User: A lone glutamate sits among the isoleucines and asparagines on the strands of this site. The target is the UPF0735 ACT domain-containing protein Cthe_1377, from Clostridia, and the binder is an 84-residue minibinder.

Target sequence: MRNTSKYYLVDASVLPKVFIKVVEAKRILASGAIKNVNEAVRKVGISRSAYYKYKDHIFPFYETSQGKVITLFFTVEDYAGILSSIINRIADSKANIITINQNIPINGLADVTITIETGQMTRDIKDLLDDISSIEGVKRQEILARE

Starting binder: DTVTFRRRITFPLSGGRRASITIDVVGRRDGRGGEQPLPAQQRNSARNATPAEQAIIRRAFRKAVAIWERAKRRVRRELARRAQ

Predicted complex (target, then binder):
Amino acid sequence: MRNTSKYYLVDASVLPKVFIKVVEAKRILASGAIKNVNEAVRKVGISRSAYYKYKDHIFPFYETSQGKVITLFFTVEDYAGILSSIINRIADSKANIITINQNIPINGLADVTITIETGQMTRDIKDLLDDISSIEGVKRQEILARE
Amino acid sequence: DTVTFRRRITFPLSGGRRASITIDVVGRRDGRGGEQPLPAQQRNSARNATPAEQAIIRRAFRKAVAIWERAKRRVRRELARRAQ
Repeated sequence: MRNTSKYYLVDASVLPKVFIKVVEAKRILASGAIKNVNEAVRKVGISRSAYYKYKDHIFPFYETSQGKVITLFFTVEDYAGILSSIINRIADSKANIITINQNIPINGLADVTITIETGQMTRDIKDLLDDISSIEGVKRQEILARE
Repeated sequence: DTVTFRRRITFPLSGGRRASITIDVVGRRDGRGGEQPLPAQQRNSARNATPAEQAIIRRAFRKAVAIWERAKRRVRRELARRAQ
């Protein structure tokens, strides 16, 4: 048996938690939300030494490179412009919007489900979600399904 | 008892392809005489759109959102009127 791959694709559920936390710390620092390494590693619950030991050896798999259909969920305030802002951010990432479903608002909040094609996206889906969460009136977001 | 609004916007893409966005808004009073939360949706018919086609679809979705927001207000007003 010959191993010629530099990298392997591994399901996160079988990885040591320290690797998952290193990837999360890298994401937090890259987003600019926290610029201090000591703060980032404390937030995710690892040591500085573990972070530096692994940071260049483990990477997130960007599912957007696989051309998959992804379902996104948002909770938004019901005023004009929020849905358009979400659409613009998704489009700037080169995703193709397939469907938008929005419930009629209850108590001024609406659930929005958006299905996108990701094959030509230029950024990670989580970075897109973080960007959308910065829009005033977006209260919650998550990925519901990956196809 | 049920108030509906449905509209379909059809528009050209490249290469003779066409796409559509369907806007559905349905309002229904519950047993307590209020507006029930029911889905409102927009759906385009074009998968695997090229980047140029995606720009066309984006503009169509922005137009559809405006129509959808007006439709939601219309459905709410009609439900309220019928409750009188």

How do they meet?

Model: The binder's third strand pairs with the target's strand from Ile98 to Gln102, the following loop reaches that glutamate, Glu117, and the binder's helix lies against target Leu83, Asn88 and Ala91. All structures and outcomes here come from computation, not measurement.

User: What does Ala49Leu do in the binder's loop?

Model: Predicted affinity falls. Alanine only grazes target Asn96 and Glu117, and the leucine mutant has no reliable pose. There may be little room for a larger side chain.

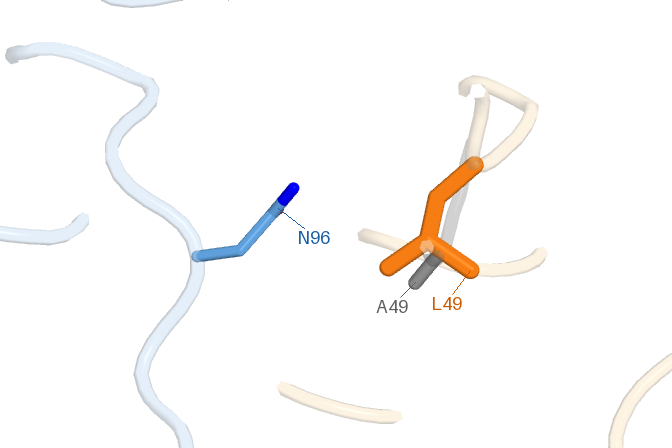
Ala49Leu near target Asn96, with the old side chain gray, the new one orange and target residues blue. Only one of the repeated predictions is pictured each time, with dashes for its possible hydrogen bonds; a bond that most other predictions lack is treated as absent in the text.

User: And Gln54Thr with Glu69Lys, both in the helix?

Model: Predicted affinity falls sharply. Binder Gln54 rests against target Asn96, while Glu69 just brushes target Gln102. The mutant cannot be placed with confidence, and the shorter side chain and charge reversal cannot be judged separately.

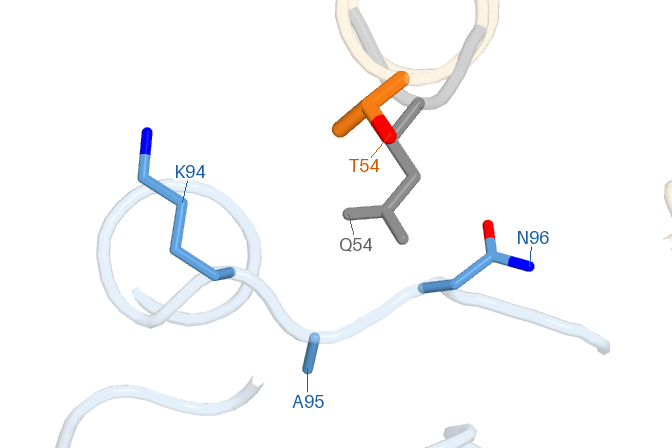
Gln54Thr, laid onto the earlier pose, with target Lys94, Ala95 and Asn96.

User: What about Gln54Leu alone?

Model: There is a steep fall in predicted affinity, with no dependable pose. Leucine is similar in size but lacks the amide, which suggests that the spot beside target Asn96 prefers a polar partner.

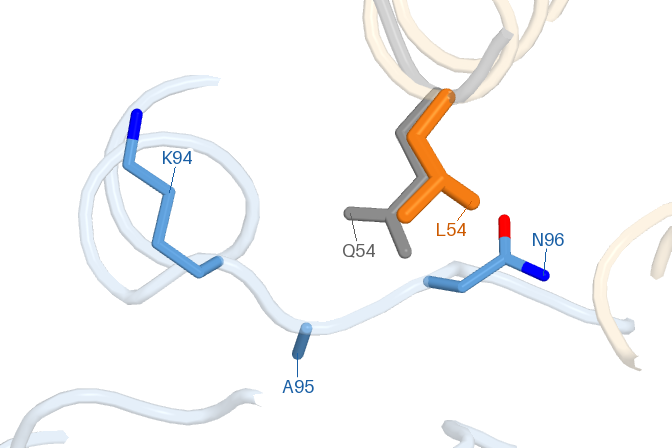
Gln54Leu, laid onto the earlier pose, with target Lys94, Ala95 and Asn96.

User: How does Asn44Leu with Gln54Arg fare?

Model: Predicted affinity falls. Binder Asn44, in the third strand, pairs with target Ile98 and uses its side chain to hydrogen-bond to the backbone of Ile97, which leucine cannot do. Arginine adds length and charge beside target Asn96. The pose is uncertain, and either mutation could be responsible.

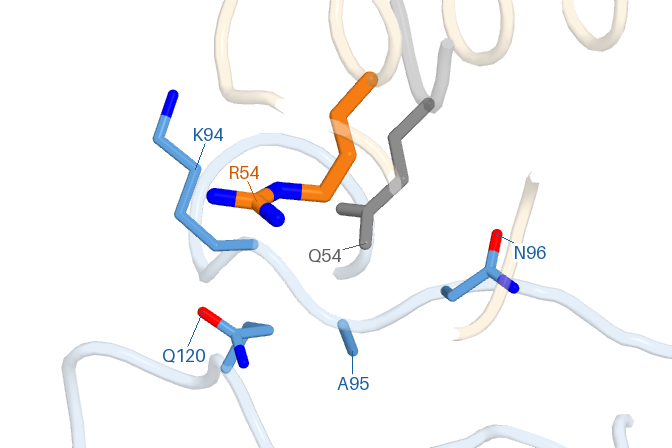
Gln54Arg with target Lys94, Ala95, Asn96 and Gln120.

User: Suppose Arg47Leu is combined with Arg62Ser?

Model: The pair brings a large fall in predicted affinity. In the binder's loop, Arg47 lies on target Ile98 and forms a salt bridge with Glu117; in its helix, Arg62 hydrogen-bonds to target Asn88. Both charges go at once, and no convincing pose emerges.

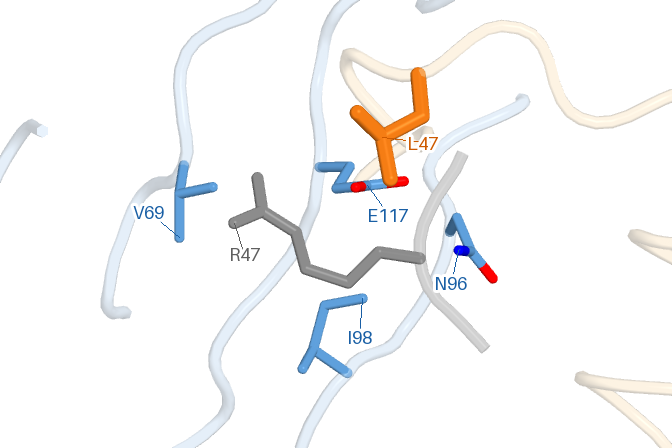
Arg47Leu, laid onto the earlier pose, with target Val69, Asn96, Ile98 and Glu117.

User: What happens with Arg62Lys?

Model: Predicted affinity falls, and the placement is unreliable. Lysine keeps the charge but may not reproduce arginine's hydrogen bond to target Asn88.

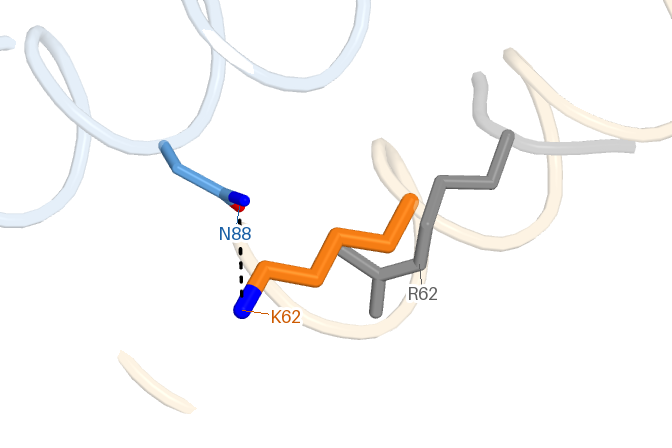
Arg62Lys with target Asn88.

User: And the same swap in the loop, Arg47Lys?

Model: Here predicted affinity falls steeply, with no trustworthy pose. Positive charge alone seems insufficient: arginine's reach and flat tip may let it cover target Ile98 while engaging Glu117.

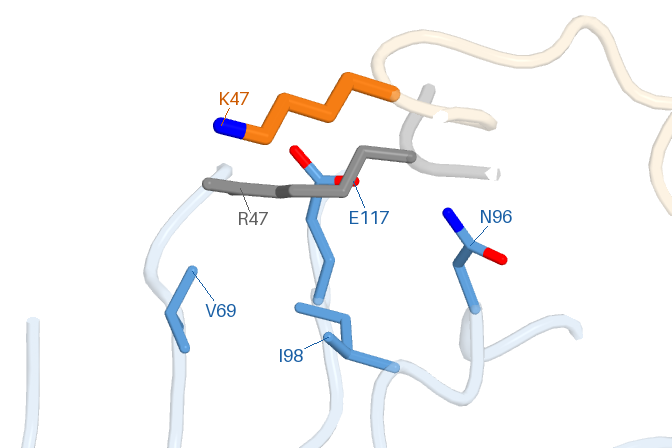
Arg47Lys with target Val69, Asn96, Ile98 and Glu117.

User: What about its neighbour, Ala46Arg?

Model: Predicted affinity falls. Binder Ala46 hydrogen-bonds to target Asn96 through its backbone, which arginine could do too, so that contact does not explain why the mutant lacks a settled pose.

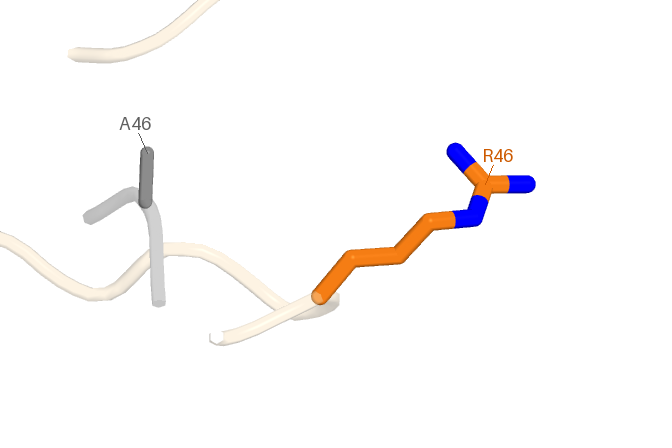
Ala46Arg, laid onto the earlier pose, with no target residue close enough to draw.

User: What does Arg62Gln do?

Model: Predicted affinity rises, and this mutant becomes the working design. Glutamine keeps the hydrogen bond to target Asn88, rests on Ser84 and bonds to both its side chain and backbone. A neutral amide, able to donate and accept, appears to suit this uncharged polar patch. Binder Gln54 also gains contact with target Lys94, and binder Phe61 with target Ile87.

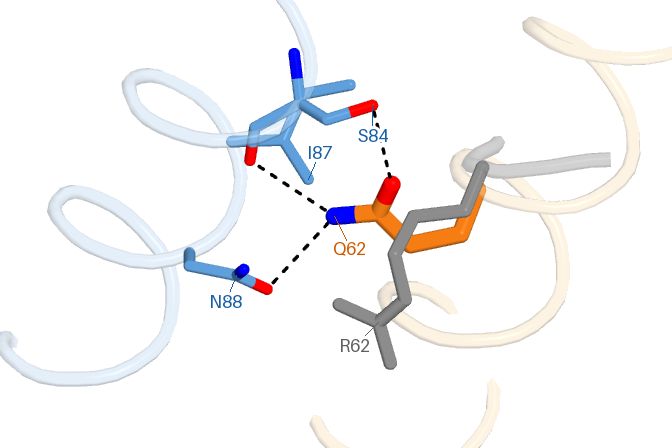
Arg62Gln with target Ser84, Ile87 and Asn88.

User: And Val75Ile, further along the helix?

Model: It gives a rise in predicted affinity and is carried forward. Neither side chain touches the target steadily, but binder Trp68 gains a hydrogen bond to target Gln102, and binder Arg76 a salt bridge with target Asp78. The effect is presumably indirect, perhaps through how the helix sits.

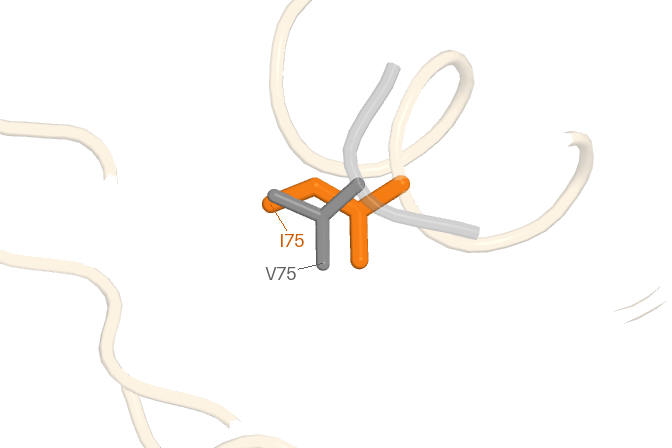
Val75Ile, with the old binder laid onto the new pose and no target residue close enough to draw.

User: How does Ala49Ile fare on this working design?

Model: Predicted affinity falls a long way. Alanine now sits against target Asn96, and isoleucine leaves the pose in doubt. As with leucine, crowding is a plausible cause.

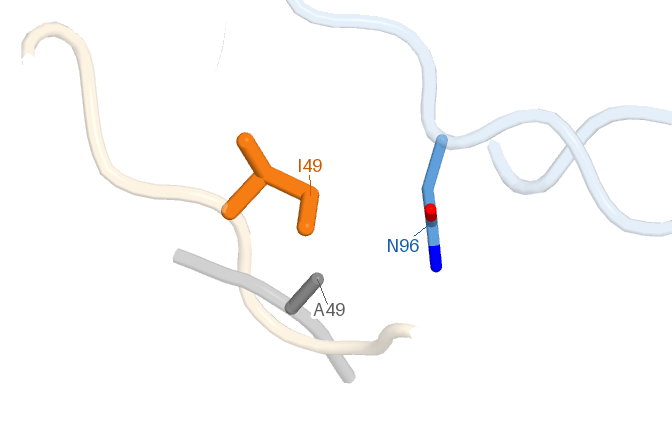
Ala49Ile with target Asn96.

User: What about Arg47Asn with Pro51Leu?

Model: Predicted affinity falls heavily, with no credible pose. Asparagine cannot replace the salt bridge to target Glu117, and the binder's helix loses the proline that leans on target Gln120. The result fits a need for Arg47 without isolating it.

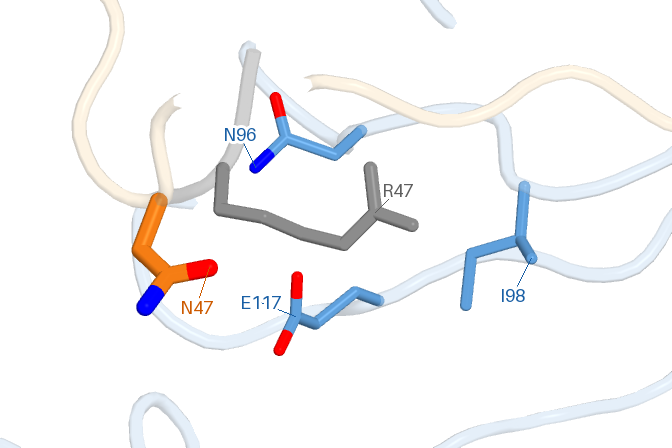
Arg47Asn with target Asn96, Ile98 and Glu117.

User: And Pro37Ala with Trp68Met?

Model: Predicted affinity rises, so both join the working design. In the binder's third strand, Pro37 touches target Asn103 and Ile106, whereas alanine meets Ile104. In the helix, methionine gives up tryptophan's hydrogen bond to target Gln102 and only skims that residue and Leu83. Removing proline may ease strand pairing, but neither mutation can be credited alone.

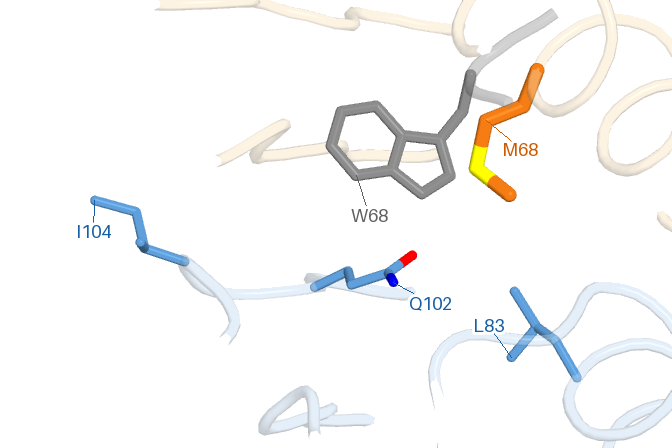
Trp68Met with target Leu83, Gln102 and Ile104.

User: What follows from Asp24Glu with Gln36Ala?

Model: A sharp fall in predicted affinity, and an unresolved pose. These residues, in the binder's second and third strands, have no steady target contact in the working design, so the contacts offer no explanation.

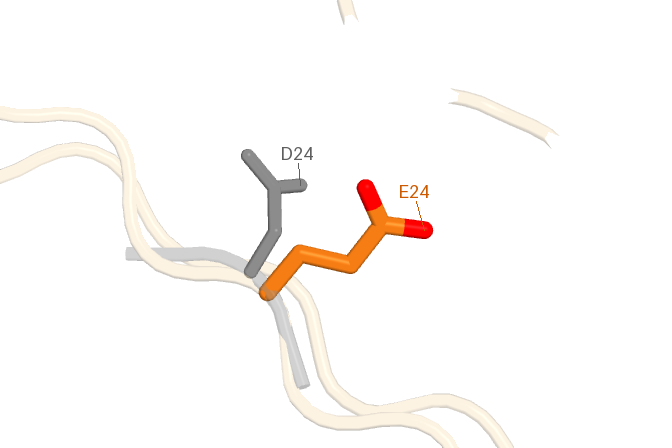
Asp24Glu, laid onto the earlier pose, with no target residue close enough to draw.

User: How about Pro39Ser with Arg77Ala?

Model: Predicted affinity rises, and both are kept. Binder Pro39 lies against target Ile104, while serine only brushes Gln102 and Asn103; helix position 77 has no lasting contact either way. The strand pairing lengthens, however: binder Leu38 bonds backbone to backbone with target Ile104, and binder Gln36 with target Ile106, which it also rests on. Losing proline may let the strand lie straighter, though the two mutations are not tested apart.

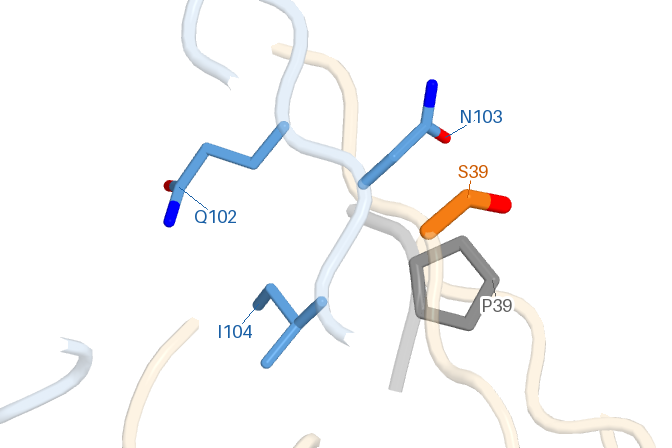
Pro39Ser with target Gln102, Asn103 and Ile104.

User: What does Ala49Arg do?

Model: Predicted affinity falls markedly. Arginine keeps alanine's contact with target Asn96 and adds hydrogen bonds to it and to the backbone of Ala95. Yet binder Gln36 loses its hold on target Ile106, and binder Asn44 stops packing against target Ile98. A bulky residue here may shift the whole strand, costing more than it gains locally.

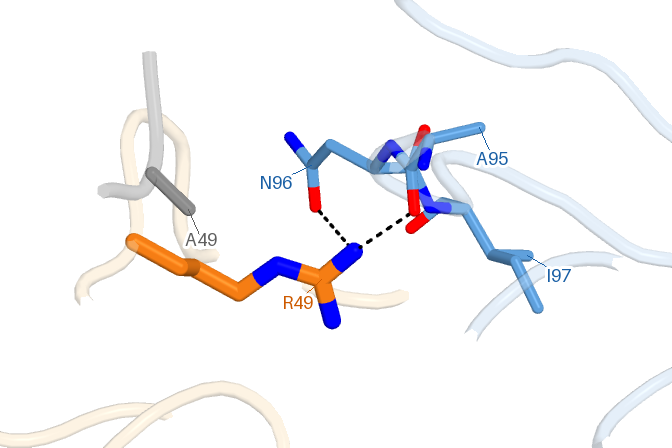
Ala49Arg with target Ala95, Asn96 and Ile97.

User: Which design comes out best overall?

Model: The one carrying Pro37Ala, Pro39Ser, Arg62Gln, Trp68Met, Val75Ile and Arg77Ala. Its predicted affinity is far above the start's, and its interface is modelled with confidence.

Its sequence: DTVTFRRRITFPLSGGRRASITIDVVGRRDGRGGEQALSAQQRNSARNATPAEQAIIRRAFQKAVAIMERAKRRIRAELARRAQ

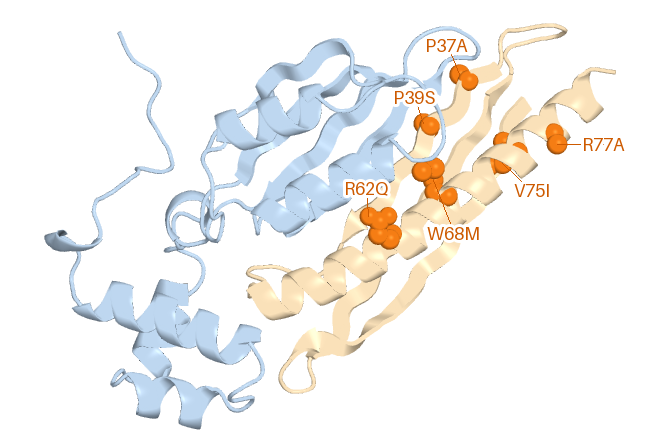
The whole final complex, with the target pale blue, the binder pale orange and side chains that differ from the start as orange spheres.

User: So what does this target want from a binder?

Model: The predictions favor a long paired strand, with binder residues 36, 38, 40, 42 and 44 bonding to the target's backbone from Ile106 to Ile98. The designs predicted to bind best have no proline there, and keep Asn44 to reach the backbone of target Ile97.

In the binder's loop, they favor Arg47 against target Ile98 and Glu117, with small alanines at 46 and 49 beside target Asn96. Along the binder's helix, they favor glutamine at 54 by target Lys94 and at 62 by target Ser84 and Asn88. Hydrophobic Phe61 covers target Ile87, Ile97 and Ile100, and Val65 meets target Leu83, while positively charged Lys72 and Arg76 pair with target Asp78.

They argue against bulk at binder positions 46 and 49, leucine at 54, and lysine in place of arginine at 47 or 62.